User: The target is a DUF739 family protein: MGFDYAKLKGRITEIYGSQSEFAKAMELSERSISLKLNGRVPFSQPEISRALALLNLDVTQASDYFFALKVQ
The starting nanobody, numbered sequentially along its chain, is: QLQLVESGGGLVQPGGSLRLSCAASGFPFFAFRMAWVRQPHGKGLEYIATIRYDGGDTYYSDSVKGRFTISRDNAKNTLYLQMNSLKPEDTAMYYCARLRAPNTNEFDYKGQGTQVTVSS

Predicted structure:
Amino acid sequence: MGFDYAKLKGRITEIYGSQSEFAKAMELSERSISLKLNGRVPFSQPEISRALALLNLDVTQASDYFFALKVQ
Amino acid sequence: QLQLVESGGGLVQPGGSLRLSCAASGFPFFAFRMAWVRQPHGKGLEYIATIRYDGGDTYYSDSVKGRFTISRDNAKNTLYLQMNSLKPEDTAMYYCARLRAPNTNEFDYKGQGTQVTVSS
């Protein structure tokens, strides 16, 4: 199961300037954020909820940012 | 619309106590690190306490450590500051602030403030 995080990565850059700054806001390591964004480790439901809030998105936008499927 | 509304300030004698509250609305309070900042008249802002989004991991400036306690109730979207052993130098406008990141003295929103005056 693969998710396309391109839109999420774009929003992270828009709001925080870098994945490193976003990791700080999420209170997670840079490595943890990198693994999640590369699809090697999933985001948990609590992590998705916090990420939406920190990125100024509501739950109705979750599908576009966290559940967009890769086209195979 | 994002709102942070502080209350509980007032006039108190040295050695006294006050409990400040900050009612948050218009954003998912549970997701954000929060802070109390104060500004004595004619001086700059001082970050005095911060608290992690889940109520863990607190920080206190040396000026208030041991006397003040920050807490939060995410079910009520409320931030608190218990201030004990108050001194005249604690006289300031006290603001509730939402922090952008845990290791920065930068907020993206601050309330209108509540005045605390410690005087004989």
């Amino acid at each position: 199961m693969g998710f396309d995080y391109a839109k999420l990565k774009g929003r992270i850059t828009e709001i925080y300037g870098s994945q490193s700054e976003f990791a700080k806001a999420m209170e997670l390591s840079e490595r943890s954020i990198s693994l999640k964004l590369n699809g090697r480790v999933p985001f948990s439901q609590p992590e998705i909820s916090r990420a939406l809030a920190l990125l100024n998105l509501d739950v109705t936008q979750a599908s576009d940012y966290f559940f967009a499927l890769k086209v195979q | 619309q994002l709102q942070l509304v502080e209350s509980g300030g007032g006039l108190v004698q040295p050695g006294g106590s006050l409990r400040l509250s900050c009612a948050a609305s218009g954003f998912p309070f549970f997701a954000f690190r929060m802070a109390w900042v104060r500004q004595p008249h004619g001086k700059g802002l001082e970050y005095i306490a911060t608290i992690r989004y889940d109520g863990g991991d607190t920080y206190y400036s040396d000026s208030v450590k041991g006397r003040f306690t920050i807490s939060r109730d995410n079910a009520k979207n409320t931030l608190y500051l218990q201030m004990n052993s108050l001194k005249p130098e604690d006289t300031a406008m006290y603001y509730c602030a939402r922090l952008r990141a845990p290791n920065t003295n930068e907020f993206d929103y601050k309330g209108q403030g509540t005045q605390v005056t410690v005087s004989s």

Expert: Every structure and outcome here is a computed prediction, with no experiment to confirm it.

User: What does R100->W do in the nanobody?

Expert: It is predicted to be damaging. R100 hydrogen-bonds to the backbone of target I15 and rests against target Y16, whereas the mutant cannot be placed reliably. Tryptophan may be too rigid to reproduce arginine's long polar reach.

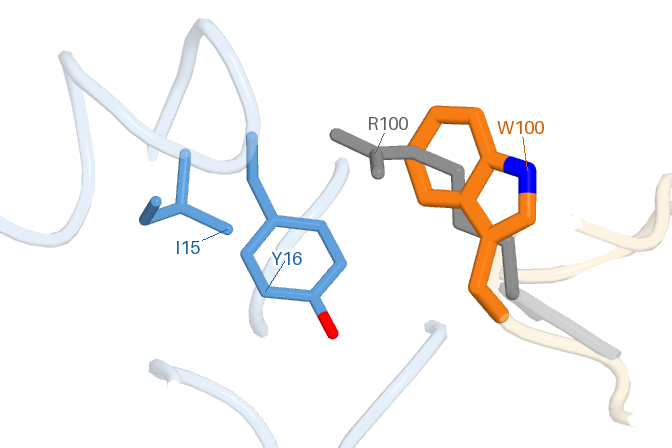
R100->W overlaid on the earlier pose beside target I15 and Y16, with the old side chain gray, the new one orange and target residues blue. Throughout, dashed lines are the polar contacts of just the one model drawn; a bond that most other predictions lack is treated as absent in the text.

User: What about F30->H + R100->V?

Expert: This mutant ranks lower than the start, which stays in place. F30 originally lies against target S49 and R50, and R100 against target I15 and Y16. The mutant's placement is uncertain, and neither substitution can be blamed separately.

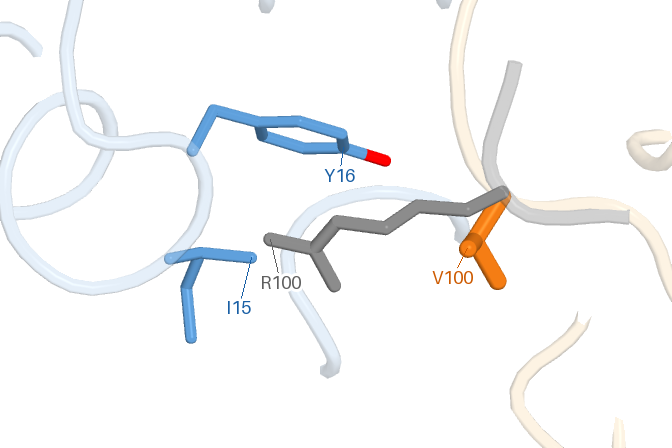
R100->V overlaid on the earlier pose, with target I15 and Y16.

User: And P28->T + T104->R?

Expert: That is a predicted gain, making it the best design so far. T28 meets target A53 as proline does, and neither residue at 104 has a stable partner. Binder F30 loses target S49, binder R52 loses its salt bridge to target E27, and binder D57 approaches that same negative charge. These contacts do not explain the gain.

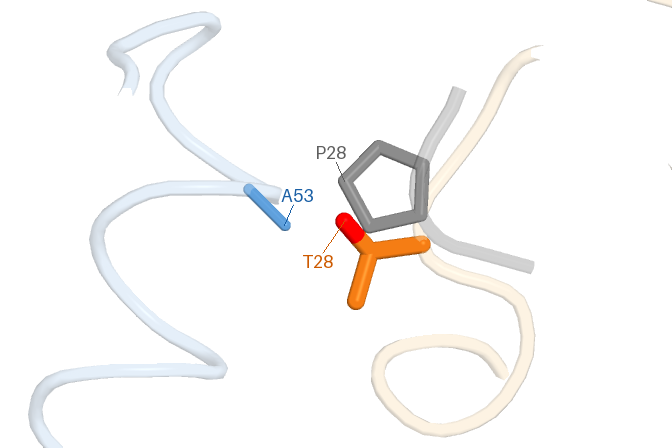
P28->T beside target A53.

User: Building on that, how does D54->L + E106->D fare?

Expert: The predicted effect is strongly negative. Neither original residue holds a steady contact with the target, and the mutant has no dependable pose, so the interface offers no explanation.

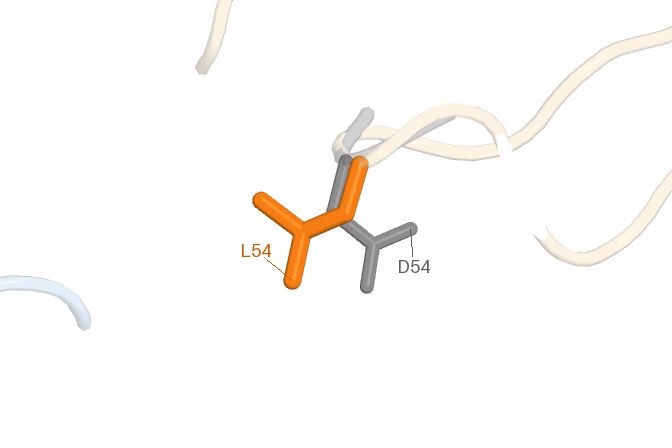
D54->L overlaid on the earlier pose, with no target residue near enough to draw.

User: What happens with Y53->W + R104->G?

Expert: It ranks lower. Y53 sits against target E27 and R50, while R104 has no regular partner. The larger ring might fit poorly, or glycine might loosen the loop, but the modelled complex is too uncertain to tell.

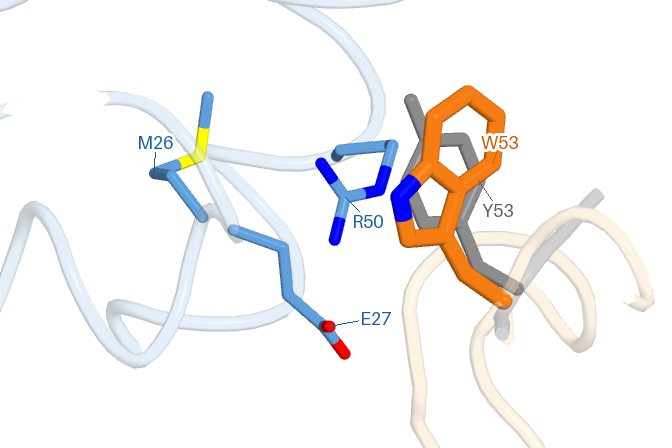
Y53->W near target M26, E27 and R50.

User: How about R100->K?

Expert: It is predicted to be tolerated, ranking about level, so R100 stays. In this design arginine only grazes target Y16 and A25, and lysine grazes Y16. Exchanging two flexible, positive side chains probably disturbs little.

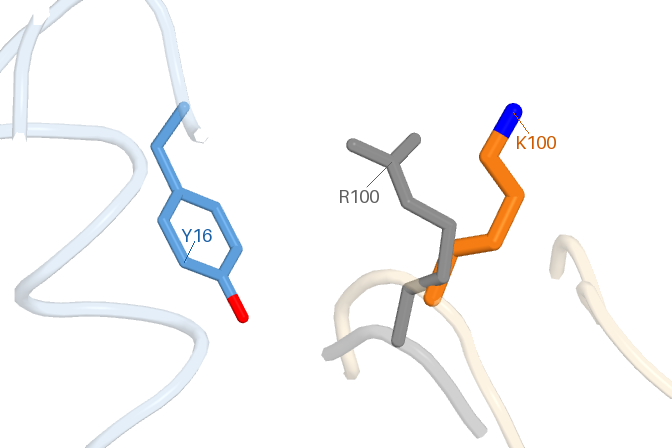
R100->K beside target Y16.

User: What does A101->M do?

Expert: It is predicted to be advantageous and becomes the best design so far. Alanine scarcely reaches target A25, whereas methionine lies across target Y16, E21, K24 and A25, plausibly burying more of their nonpolar surface. Binder R100 also gains hydrogen bonds to target N56 and the L54 backbone, and binder R104 forms a salt bridge with target E21, although binder T28 eases off target A53.

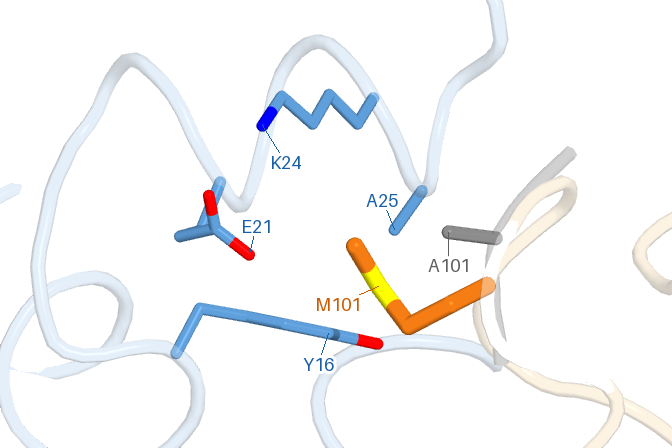
A101->M among target Y16, E21, K24 and A25.

User: With M101 present, what about Y53->W + R104->G?

Expert: The result is a predicted loss. W53 keeps target R50 but loses E27, and glycine removes the salt bridge to target E21. Either loss could matter, despite a new hydrogen bond from the backbone of binder A31 to target R50.

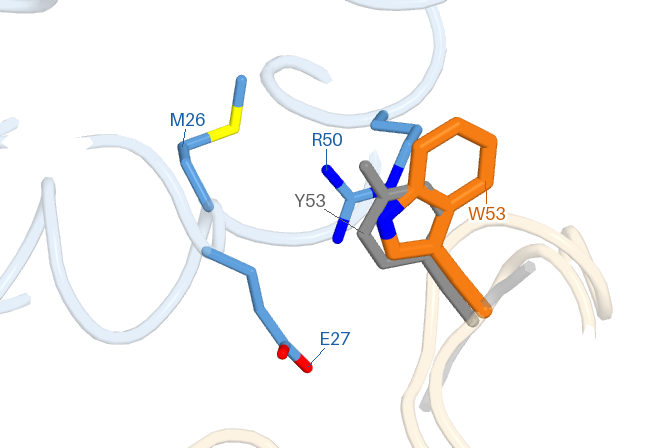
Y53->W with target M26, E27 and R50.

User: And R33->Y?

Expert: It is predicted to be severely damaging. R33 forms a salt bridge with target E27, which neutral tyrosine cannot supply, and no reliable arrangement emerges for the mutant. This single substitution suggests that the charge pair is an anchor.

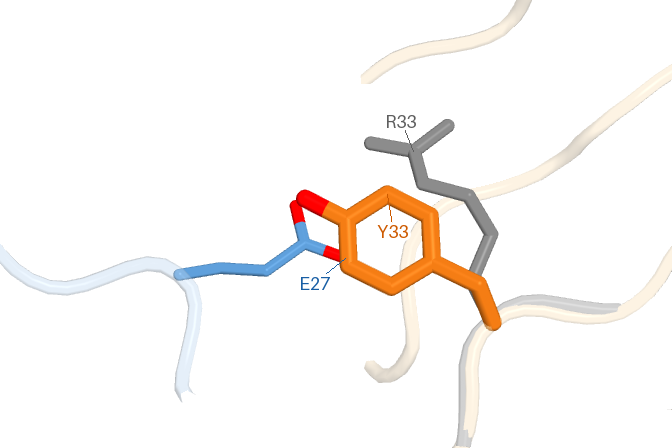
R33->Y overlaid on the earlier pose, with target E27.

User: How does T28->P + M101->T compare?

Expert: It ranks lower. P28 restores fuller contact with target A53, but T101 reaches only target K24 of the patch methionine covers. Binder F32 loses target A53, and binder R100 shifts from target L54 and N56 to I15 and Y16. Reduced coverage at 101 is a plausible cause, though it is not isolated here.

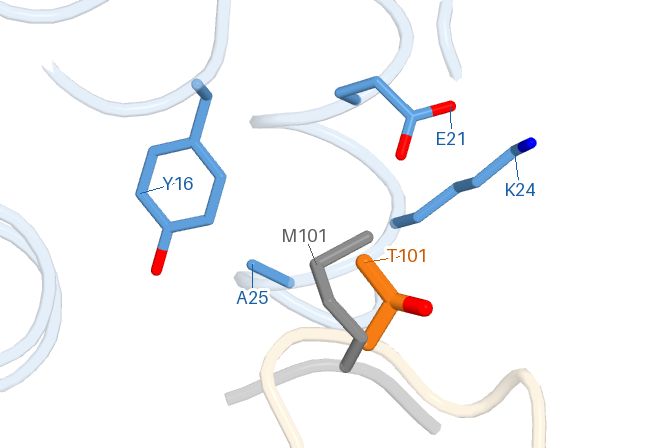
M101->T near target Y16, E21, K24 and A25.

User: What about F32->M + Y53->W?

Expert: The predicted effect is negative. M32 retains target A53 and L54, and W53 retains target E27 and R50. Their neighbours rearrange, however: binder F30 loses target R50 and binder R52 loses target E27, while binder A31 gains target S49 and R50. The new shapes may suit the surrounding interface less well.

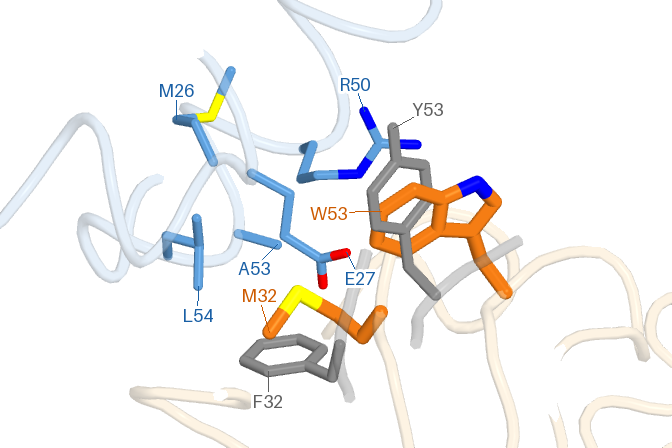
F32->M + Y53->W with target M26, E27, R50, A53 and L54.

User: And F32->G alone?

Expert: That brings a large predicted loss. The phenyl ring covers target A53 and L54, and without it the nanobody has no convincing placement. Glycine presumably leaves this hydrophobic patch bare and may also make the loop more mobile.

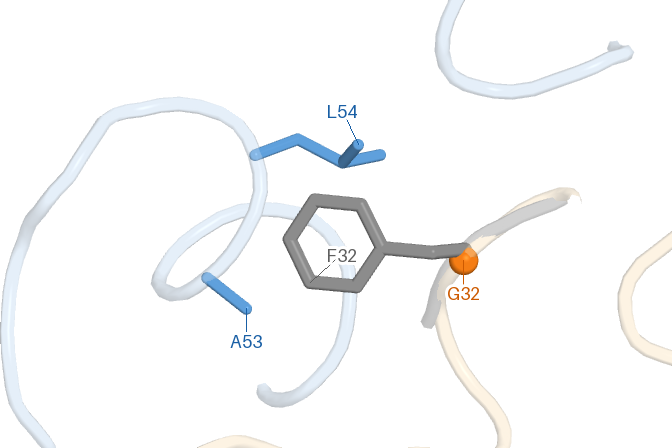
F32->G overlaid on the earlier pose, with target A53 and L54.

User: How does Y53->W + R104->Q do?

Expert: It is predicted to be damaging. W53 loses target E27, and uncharged glutamine gives up the salt bridge to target E21. Added contacts from binder F30 to target S49 and binder A31 to target R50 apparently do not compensate.

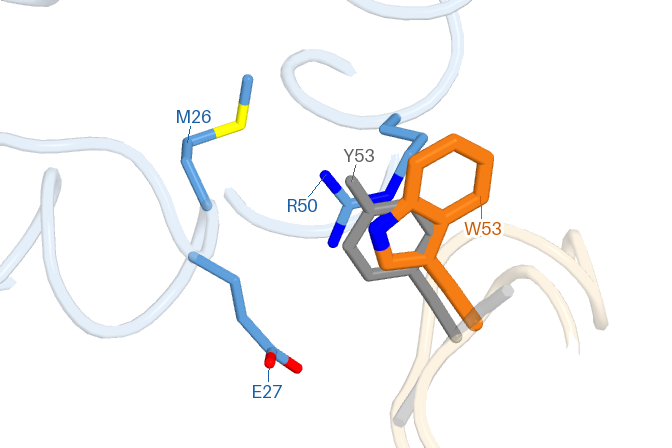
Y53->W beside target M26, E27 and R50.

User: What about M101->P + R104->K?

Expert: This mutant ranks higher and is now the best design so far. P101 keeps target A25 and trades Y16, E21 and K24 for L54, while K104 moves the salt bridge from target E21 to E27. Binder Y53 gains a hydrogen bond to target R50, binder P102 swaps target E27 for Y16, and binder T28 regains target A53. Binder R100 loses its hydrogen bonds to target L54 and N56. Proline may stiffen the loop in a useful shape, but the substitutions' effects cannot be separated.

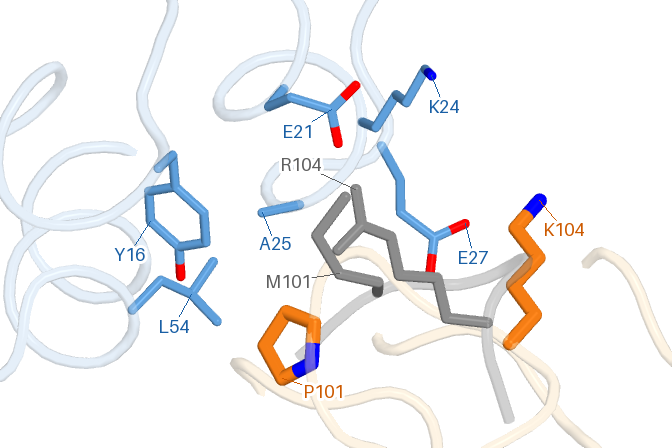
M101->P + R104->K among target Y16, E21, K24, A25, E27 and L54.

User: From there, what does R33->K + P101->I do?

Expert: It ranks far lower. R33 pairs with target E27 and P101 nestles against target A25 and L54, but the replacements cannot be located with confidence. Lysine keeps the charge, so arginine's reach and geometry, proline's rigidity, or both may matter.

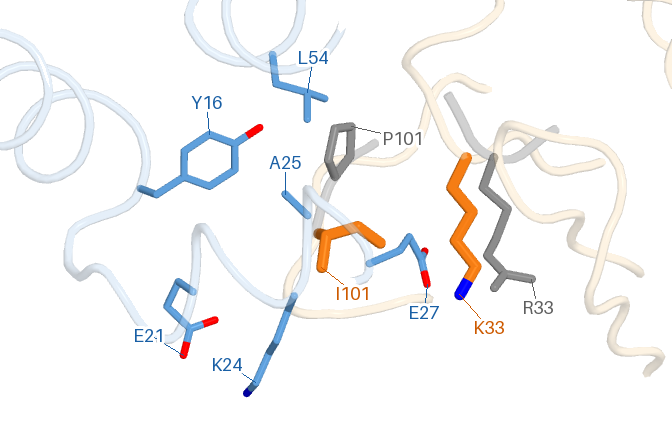
R33->K + P101->I near target Y16, E21, K24, A25, E27 and L54.

User: And F30->H + P101->Y?

Expert: The predicted loss is large. Histidine gives up the contacts of F30 with target P46 and R50, and Y101 lies against target Y16 and E21 instead of A25 and L54. Binder P102 loses target Y16 and A25, and binder Y53 loses its hydrogen bond to target R50. Polarity at 30 and bulk at 101 could both contribute.

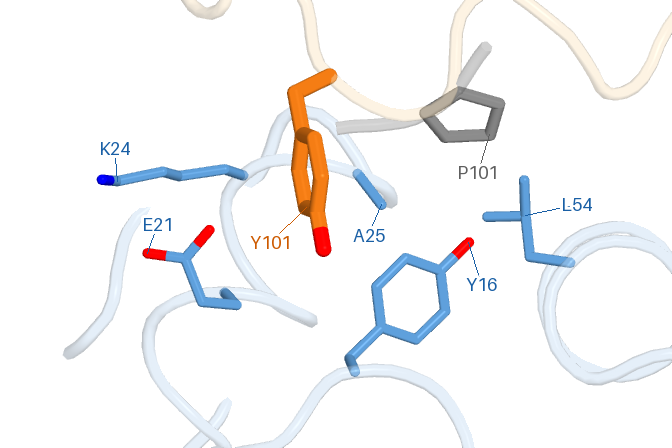
P101->Y with target Y16, E21, K24, A25 and L54.

User: What happens with Y53->W + K104->G?

Expert: Its predicted effect is negative, so Y53 and K104 stay. Tryptophan still touches target E27 and R50 but lacks tyrosine's hydrogen bond to the latter, and glycine removes a salt bridge to target E27. Losing these polar interactions may explain the drop.

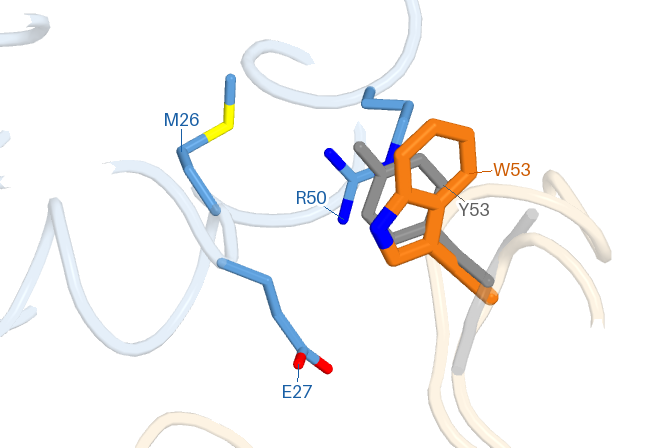
Y53->W alongside target M26, E27 and R50.

User: Which design is best overall?

Expert: The one carrying P28->T + A101->P + T104->K ranks far higher than the start, with a moderately confident predicted interface: QLQLVESGGGLVQPGGSLRLSCAASGFTFFAFRMAWVRQPHGKGLEYIATIRYDGGDTYYSDSVKGRFTISRDNAKNTLYLQMNSLKPEDTAMYYCARLRPPNKNEFDYKGQGTQVTVSS

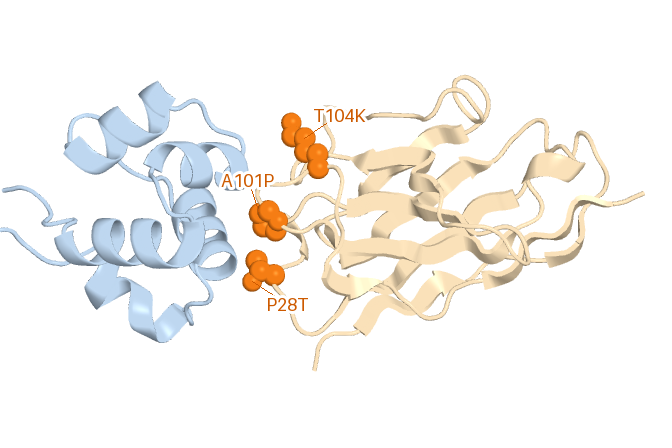
The final complex, with the target pale blue, the binder pale orange and side chains that differ from the start as orange spheres.

User: What does this target want from a binder?

Expert: The predictions favor hydrophobic rings at binder 30 and 32, covering target P46, R50, A53 and L54, and positive side chains at binder 33 and 104, pairing with target E27. Single substitutions support F32 and R33 most directly. Binder Y53 adds packing and a hydrogen bond at target R50. At binder 101, nonpolar contact with target A25 appears useful: methionine outranks alanine, and proline combined with K104 ranks higher still, with binder P102 covering target Y16, K24 and A25. Binder 100 accepts arginine or lysine in the design where they are compared.

The predictions argue against G32, Y33 and W100 in the binder. They also disfavor H30, W53, T101, I101, Y101, G104, Q104 and D54->L + E106->D, although those results come from paired substitutions whose individual effects remain uncertain.